# Editing an antibody against a MerR-type helix-turn-helix protein

The site on this HTH MerR-type domain-containing protein from Streptococcaceae poses a mixed chemical problem. Its helices and adjoining loops present hydrocarbon side chains and aromatic rings beside acidic groups. An antibody Fv must fit this surface without stranding charges away from water.

Target: MNVKEVAKLAGISVRTLHHYDKIGLLVPTRNAWNDYRDYSDDDLDKLQQICFFKACGFPLTEIQHLLGSSTV

Starting Fv: VH: QVQLQESGPGLVKPSETLSLTCAVSGYFISRHNYWGWIRQPPGKGLEWIGSINSRGNTYYNPSLKSRVTISVDTSKNQFSLKLSSVTAADTAVYYCAGDIPFRFVFRNWGQGTLVTVSS VL: QSVLTQPPSVSAAPGQKVTISCSGSSSDGGGLEMSWYQQLPGTAPKLLIYDNSNRPSGIPDRFSGSKSGTSATLGITGLQTGDEADYYCGTVQLNMTWVFGGGTKLEIK

This is the structural model for those sequences.
């Protein structure tokens, strides 16, 4: 799933997804022949967890630590 | 356009199991959505029963957890509720609902179905 | 454990503004992102507000939401007789639990 499709699905901006990649919060693989971001099912599960912690009011810095110590 | 429709018996005897199915059309059930059951006793407020995603992860209202099973059938694009050992207190309108993906709020609701628990 | 408390009823005249409060317990720290639902008589609930202040597509901007701490407010301006309904606040908590407030009946007089 490309960045545009993920942004539409999650109701967030492409800029937000680029920011998550830049800070290492959600880093998708790159398509080997066109270098576009390719979000896997595991990447979408992680995005859902990020969005859940945001819904609980955690700042991004705390979410990074929480995800770094656990998965889904 | 996404539509949800509850189905199941409208009358259930005390001590038996209430069983409902929610059919989803206009959208594929996916593991990145949460699908929920919410009930409303006549003249009273909304009570969340439980939620499930397409991967089978389930979460239940602690007050009902011992009696509730929610399941999903992705091949039929349906999810279901079973509530065991019912009493008159379980008489309510039962709604199924779907979240906004990644937002954990219920956007799409069925019309609701009244289930009466009576001898 | 968080409980969402709403006044049982509010009333206002057509064309006026009303606010409906929703007070959360701070005991588990969850529920900082509030949603609001409208339930017209005899119908299913309808989502009005999510993430404290966001309107889904199709909800007019005379519906607004805000939050301060664990207390949230739904504002409705330019009241119409069709706004007479029950209004519920709701949230998700850290243990993946959805909670609704007790509901507020809006009467248009």
């Amino acid at each position: 799933m490309n960045v545009k499709e993920v942004a539409k699905l999650a109701g967030i901006s492409v800029r937000t997804l680029h920011h998550y990649d830049k800070i290492g919060l959600l880093v998708p693989t790159r398509n080997a022949w066109n270098d576009y971001r390719d979000y896997s099912d595991d990447d979408l599960d992680k995005l859902q967890q990020i969005c859940f912690f945001k819904a609980c009011g955690f700042p991004l810095t705390e979410i990074q630590h929480l995800l770094g110590s656990s998965t889904v | 356009q996404v539509q949800l429709q509850e189905s199941g018996p409208g009358l259930v005897k005390p001590s038996e199991t209430l069983s409902l199915t929610c059919a989803v059309s206009g959208y594929f059930i996916s593991r990145h959505n949460y699908w929920g059951w919410i009930r409303q006793p006549p003249g009273k407020g909304l009570e969340w029963i439980g939620s499930i995603n397409s991967r089978g992860n389930t979460y239940y209202n602690p007050s009902l957890k011992s009696r509730v099973t929610i399941s999903v059938d992705t091949s039929k694009n349906q999810f279901s509720l079973k509530l065991s050992s019912v009493t008159a207190a379980d008489t309510a309108v039962y709604y199924c609902a779907g979240d906004i993906p990644f937002r954990f709020v219920f956007r799409n609701w069925g019309q609701g179905t009244l289930v009466t628990v009576s001898s | 454990q968080s409980v969402l408390t709403q006044p049982p009823s509010v009333s206002a005249a057509p064309g006026q503004k009303v606010t409906i409060s929703c007070s959360g317990s701070s005991s588990d720290g969850g529920g900082l992102e509030m949603s609001w639902y409208q339930q017209l008589p005899g119908t299913a609930p309808k989502l009005l507000i999510y993430d404290n202040s966001n309107r889904p597509s199709g909800i007019p901007d005379r519906f607004s939401g805000s939050k301060s701490g664990t207390s949230a407010t739904l504002g409705i301006t330019g009241l119409q007789t069709g706004d007479e309904a029950d209004y519920y606040c709701g949230t998700v908590q850290l243990n993946m639990t959805w909670v609704f407030g007790g509901g507020t009946k809006l009467e248009i007089k």

All structures and binding outcomes here are computed, and none is measured. Numbering runs sequentially along each chain. Binder residues are labelled VH or VL, and all others belong to the target. Each mutant is compared with the baseline, the best design so far.

## VL Q93->F

VL Q93, in CDR-L3, grazes F52 and C56. Is phenylalanine here a downgrade from the baseline?

Prediction: Yes, a downgrade. The mutant has no reliable pose. A rigid ring may be hard to accommodate in this loop.

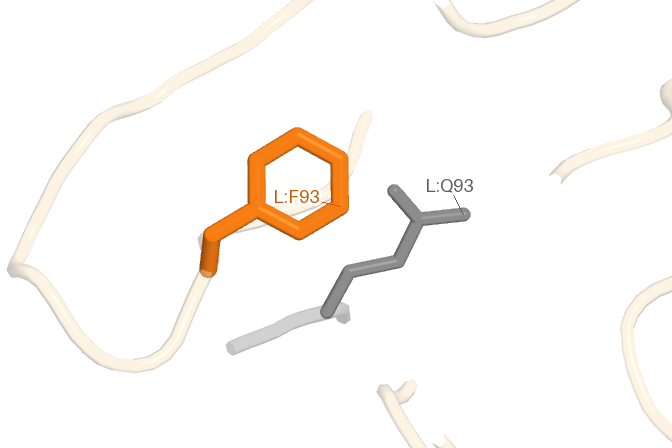
VL Q93->F, with the old side chain gray and the new one orange; target residues, blue in these close-ups, are too distant to appear here. Only one of the repeated predictions is pictured each time, with dashes for its possible hydrogen bonds; only those that persist from model to model count as bonds in the text.

## VH R55->N and VL G29->S

VH R55 packs against D45 and forms a salt bridge with it, while VL G29 has no steady contact. If built, would this mutant outbind the baseline?

Prediction: Probably not; it would fall short. Its placement is uncertain. Neutral asparagine cannot keep the salt bridge, though losing glycine's flexibility could also matter.

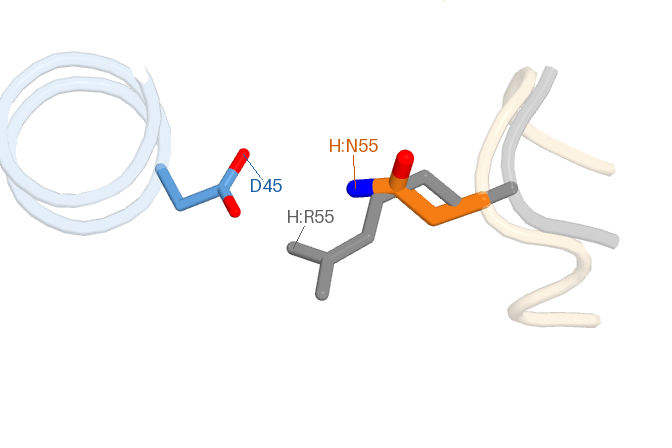
VH R55->N beside target D45.

## VH F102->K and VH F104->Y

In CDR-H3, VH F102 rests against L9, A10, L47, Q48 and C51, and VH F104 against Q48, C51 and F52. How would binding shift with these edits?

Prediction: It would likely weaken greatly. No dependable pose emerges. Lysine brings charge, and tyrosine a hydroxyl, to a largely nonpolar patch; either could be costly.

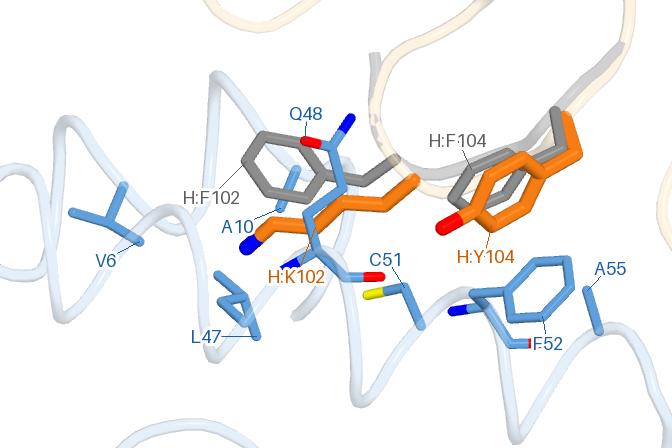
VH F102->K and VH F104->Y overlaid on the baseline pose, near target A10, L47, Q48, C51 and F52.

## VH R31->H and VH R103->K

VH R31 has no lasting contact, while VH R103 hydrogen-bonds to the G11 backbone. Is this pair favorable or unfavorable for binding?

Prediction: Neither; it looks neutral, and the baseline stays. VH H31 makes no steady contact and VH K103 only brushes A10 and G11, suggesting that the hydrogen bond is dispensable here.

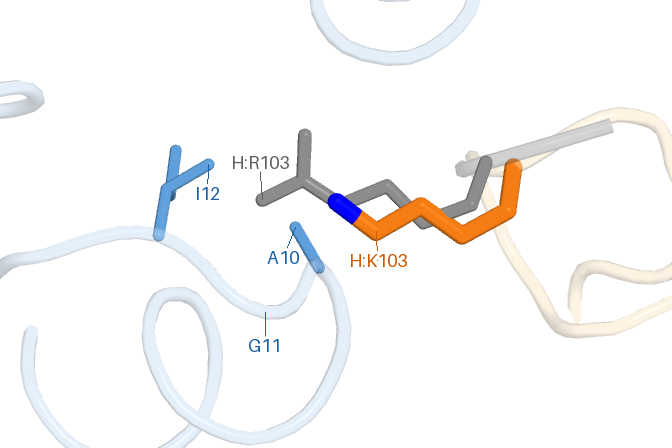
VH R103->K near target A10, G11 and I12.

## VL L32->K and VL L94->D

VL L32 lightly touches A55, C56 and G57, and VL L94 packs against C56 and F58. What happens to affinity when both become charged?

Prediction: Affinity falls. VL K32 skims A55 and C56, and VL D94 only skims F52, C56 and F58, although VH R55 gains packing with D41. A carboxylate probably suits this nonpolar patch poorly, but the lysine may share the cost.

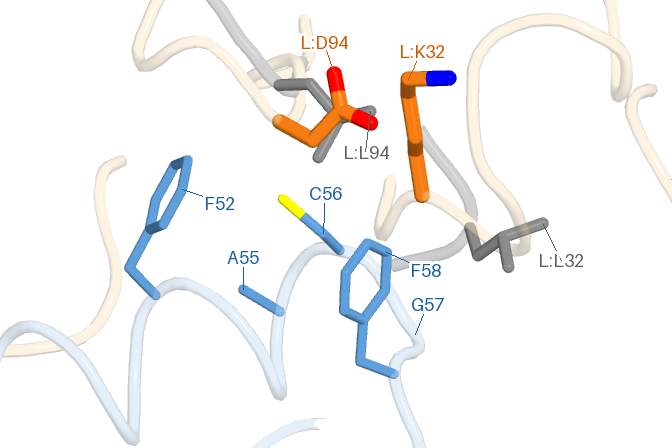
VL L94->D and VL L32->K near target F52, A55, C56, G57 and F58.

## VH R31->K and VL L94->Y

VH R31 lacks a steady partner, while VL L94 lies against C56 and F58. Should this mutant count as a downgrade?

Prediction: Yes, it is a step down. The pose is unresolved. Lysine preserves the charge, so tyrosine's bulk is the likelier cause, though it is not tested alone.

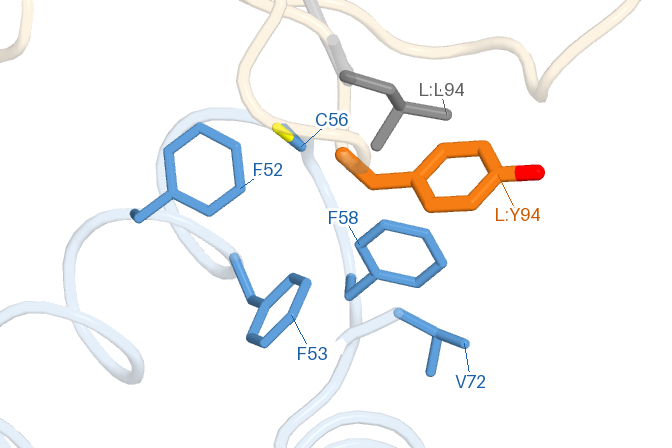
VL L94->Y near target F52, F53, C56 and F58.

## VH P101->S and VL V92->I

VH P101 grazes L9 and A10, and VL V92 packs against F52. Would this mutant beat the baseline at binding?

Prediction: Probably not; it would fall far short. It cannot be placed reliably. Losing proline may loosen CDR-H3, but this pairing cannot separate the two edits.

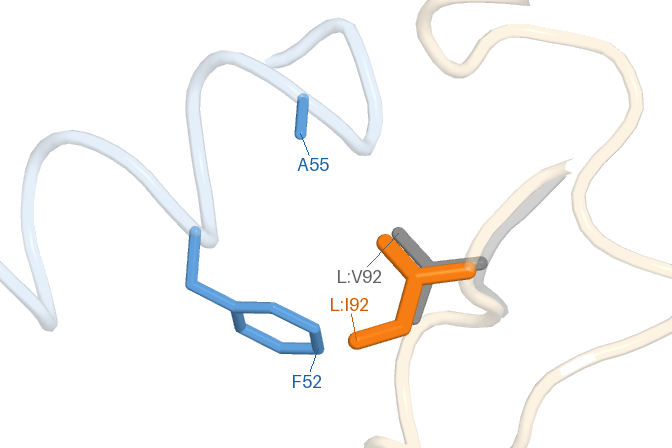
VL V92->I overlaid on the baseline pose, beside target F52 and A55.

## VL G29->L and VL L32->V

In CDR-L1, VL G29 makes no steady contact and VL L32 skims A55, C56 and G57. How would binding respond?

Prediction: It would probably not shift, so the baseline stays. VL L29 finds no partner, and VL V32 still brushes A55 and C56. These side chains seem peripheral.

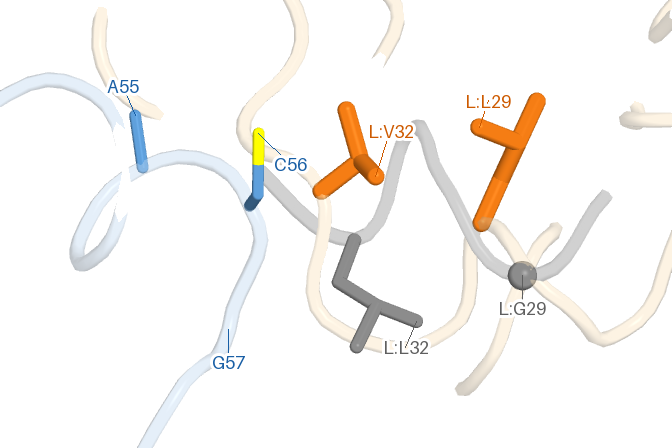
VL L32->V and VL G29->L, with target A55, C56 and G57.

## VH R103->S and VL E33->D

VH R103 hydrogen-bonds to the G11 backbone, and VL E33 packs against A55. Are these shorter side chains favorable or unfavorable?

Prediction: Unfavorable. No trustworthy pose results. Serine gives up length and charge, while aspartate may reach A55 less well; either could be responsible.

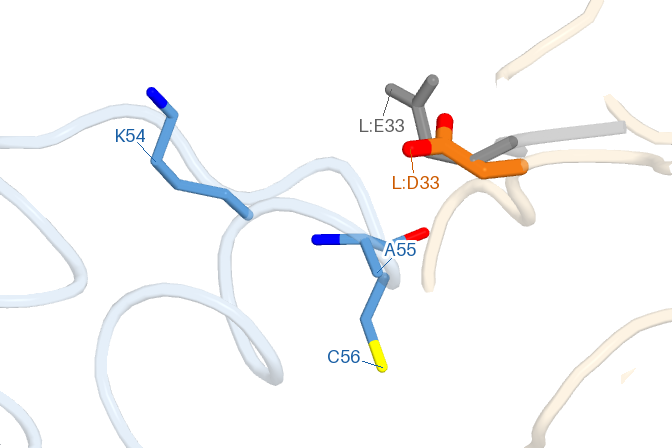
VL E33->D near target K54, A55 and C56.

## VH N33->F and VL L94->V

VH N33 has no stable contact, while VL L94 sits against C56 and F58. What do these edits do to affinity?

Prediction: Affinity falls sharply. The binding arrangement is unclear. Valine may lack leucine's reach, or the new ring may disturb CDR-H1.

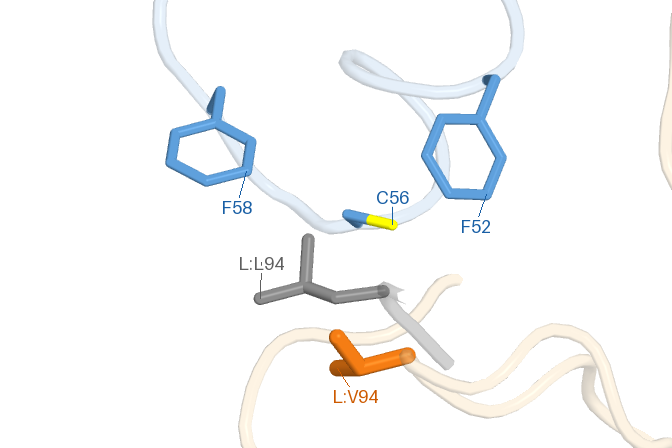
VL L94->V near target F52, C56 and F58.

## VH F102->Q

VH F102 covers L9, A10, L47, Q48 and C51. Is glutamine here a downgrade?

Prediction: Yes, a large one. No convincing pose is found. This lone edit suggests that a flexible polar amide cannot replace a broad nonpolar ring between these helices.

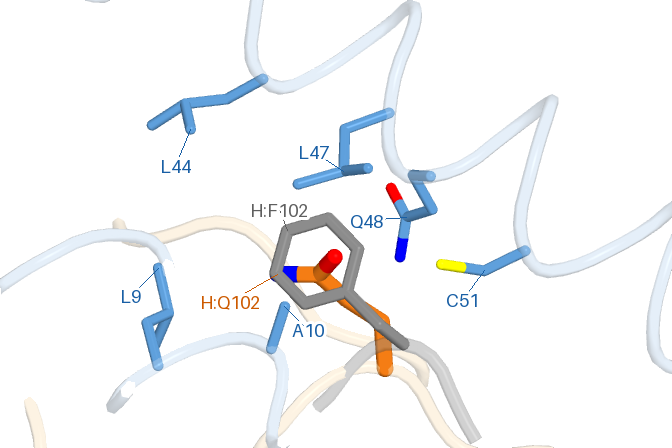
VH F102->Q overlaid on the baseline pose, among target L9, A10, L44, L47, Q48 and C51.

## VH H32->Y

VH H32, in CDR-H1, packs against L44. Would tyrosine here outbind the baseline?

Prediction: Most likely, yes; this mutant becomes the baseline. VH Y32 packs against both L9 and L44 and makes a backbone hydrogen bond with Q48. Elsewhere, VH R31 gains a salt bridge to D45, and VL G31 a backbone-to-backbone hydrogen bond with G57. The larger ring probably bridges the leucines and helps seat the Fv.

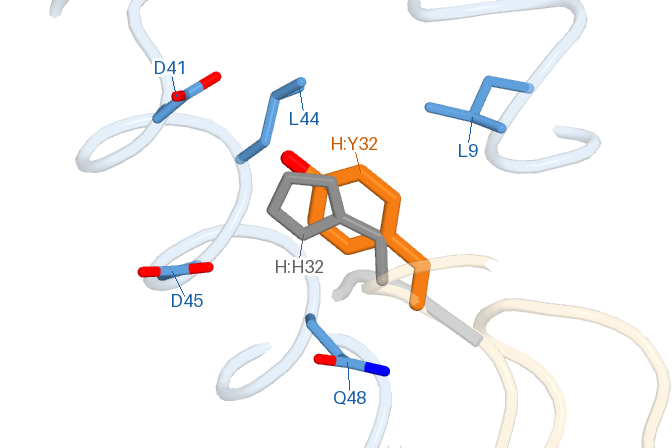
VH H32->Y near target L9, D41, L44, D45 and Q48.

## VH F104->W

VH F104 now packs against C51 and F52. How would binding shift with tryptophan?

Prediction: It would likely weaken greatly. VH W104 keeps those partners and VH R55 gains packing with D45, but the VH R31 salt bridge and the hydrogen bonds from VH Y32 and VL G31 disappear. The bigger ring may push neighboring loops out of position.

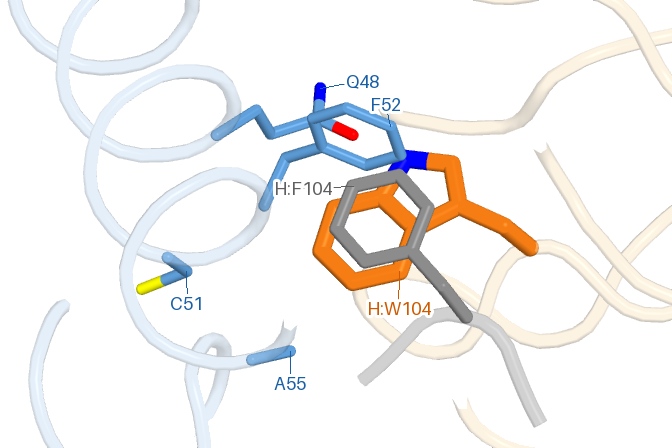
VH F104->W near target Q48, C51, F52 and A55.

## VL Q93->L

VL Q93 lightly touches F52 and C56. Is leucine here favorable or unfavorable?

Prediction: Strongly unfavorable. VL L93 only grazes F52. VL L94 gains packing with C56, but the VH R31 salt bridge and VH Y32 hydrogen bond are lost. These distant changes suggest that the Fv sits differently.

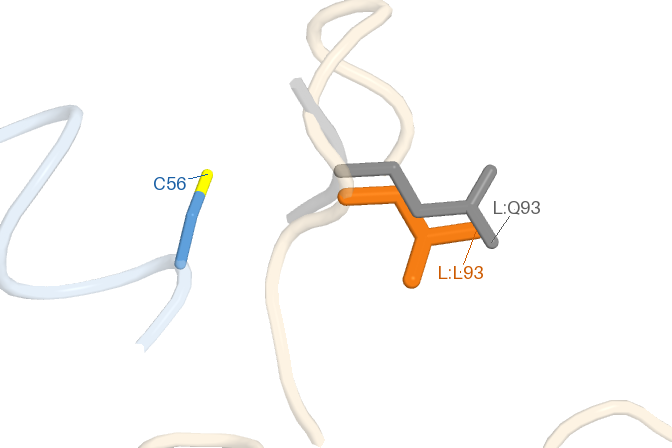
VL Q93->L beside target C56.

## VH D99->T and VL Q93->L

VH D99, at the base of CDR-H3, has no steady target contact, while VL Q93 brushes F52 and C56. What happens to affinity when both change?

Prediction: Affinity rises, and both edits enter the baseline. VH T99 makes no steady contact, and VL L93 brushes F52 and C56. VH F102 gains L44 and VH F104 gains A55, although VH Y32 loses its hydrogen bond. Only VH D99->T distinguishes this mutant from the previous one, so it makes the difference alongside VL L93, perhaps by letting CDR-H3 settle differently.

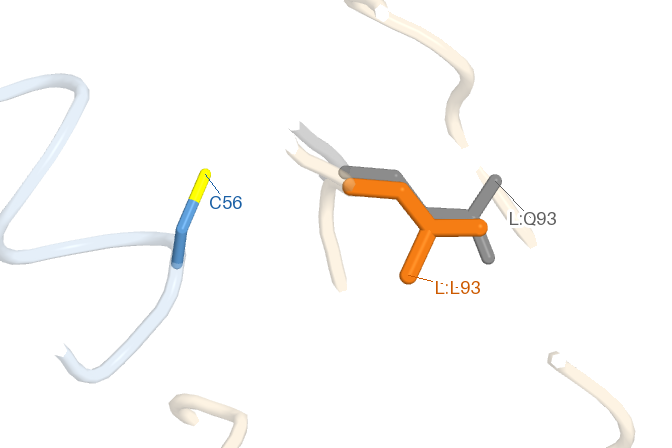
VL Q93->L beside target C56, in the double mutant.

## VH F102->M

VH F102 now spans L9, A10, L44, L47, Q48 and C51. Should methionine be considered a downgrade?

Prediction: Yes, a substantial one. VH M102 keeps only A10, L44 and Q48. VH P101 gains packing with L9 and VL E33 with K54, but VL V92 loses F52 and VL G31 loses its hydrogen bond. Being nonpolar is apparently insufficient without the ring's shape.

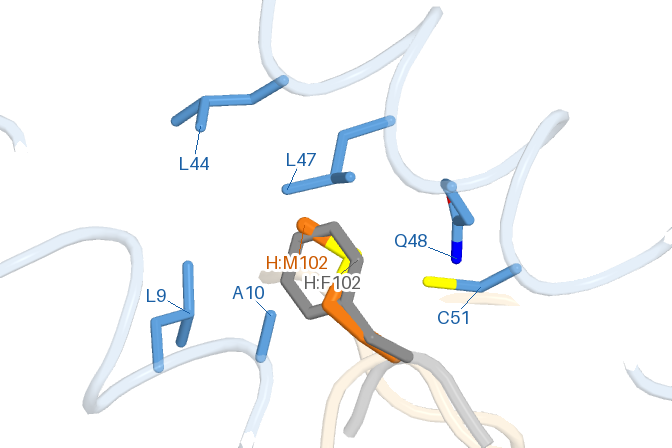
VH F102->M among target L9, A10, L44, L47, Q48 and C51.

## VL L32->A and VL V92->I

VL L32 now forms a backbone-to-backbone hydrogen bond with C56, and VL V92 packs against F52 and A55. Would this mutant bind better than the baseline?

Prediction: Most likely, yes; both edits are kept. VL A32 packs against C56 and VL I92 against F52. VL L94 gains F52, while VH F104 loses A55 and VL G31 loses its hydrogen bond. Trimming one side chain and extending another may improve the fit, but neither earns separate credit. Isoleucine's earlier poor result may therefore reflect VH P101->S or the different baseline.

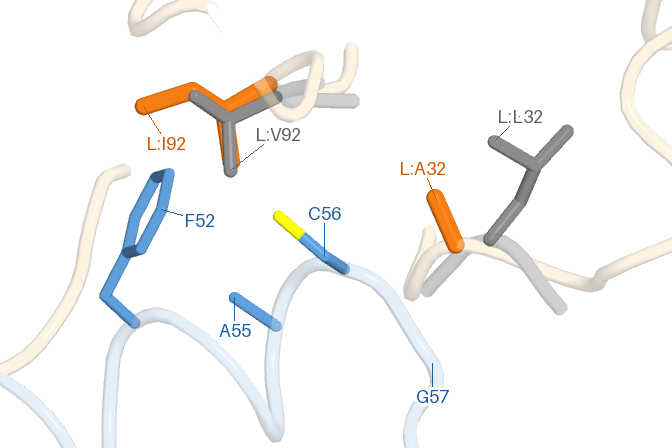
VL V92->I and VL L32->A near target F52, A55, C56 and G57.

## The resulting design

The best design carries VH H32->Y, VH D99->T, VL L32->A, VL V92->I and VL Q93->L. It is predicted to bind far better than the starting Fv, with a confidently modelled interface.

Final Fv: VH: QVQLQESGPGLVKPSETLSLTCAVSGYFISRYNYWGWIRQPPGKGLEWIGSINSRGNTYYNPSLKSRVTISVDTSKNQFSLKLSSVTAADTAVYYCAGTIPFRFVFRNWGQGTLVTVSS VL: QSVLTQPPSVSAAPGQKVTISCSGSSSDGGGAEMSWYQQLPGTAPKLLIYDNSNRPSGIPDRFSGSKSGTSATLGITGLQTGDEADYYCGTILLNMTWVFGGGTKLEIK

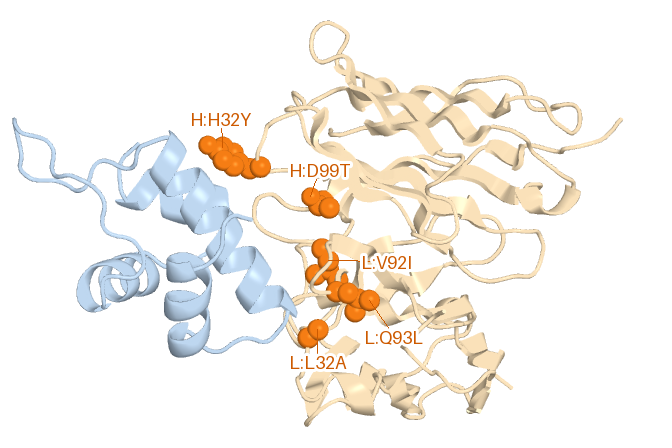
The final complex, with the target pale blue, the binder pale orange and the changed side chains as orange spheres.

## What the predictions favor

The predictions favor an aromatic core. Phenylalanine at VH 102 covers the patch from L9 and A10 to L44, L47, Q48 and C51. Phenylalanine at VH 104 meets C51 and F52, and tyrosine at VH 32 spans L9 and L44. Avoid polar or flexible replacements at VH 102 and extra bulk at VH 104.

Around F52, the models favor nonpolar side chains: VL I92, VL L94 and VL M96. VL L94 also reaches F53 and F58, and every mutant replacing it fares worse, though always with another edit present. Small VL A32 fits against C56.

At the rim, VH R31 and VH R55 pair with D45, VH R103 hydrogen-bonds to the A10 and G11 backbone, and VL E33 holds A55 through packing and a backbone hydrogen bond. Paired edits tentatively argue against shortening VH R55, VH R103 or VL E33 to asparagine, serine or aspartate, respectively, and against losing VH P101. Finally, avoid judging loop edits by direct contacts alone: leucine at VL 93 is favored only together with threonine at VH 99, which has no steady target contact.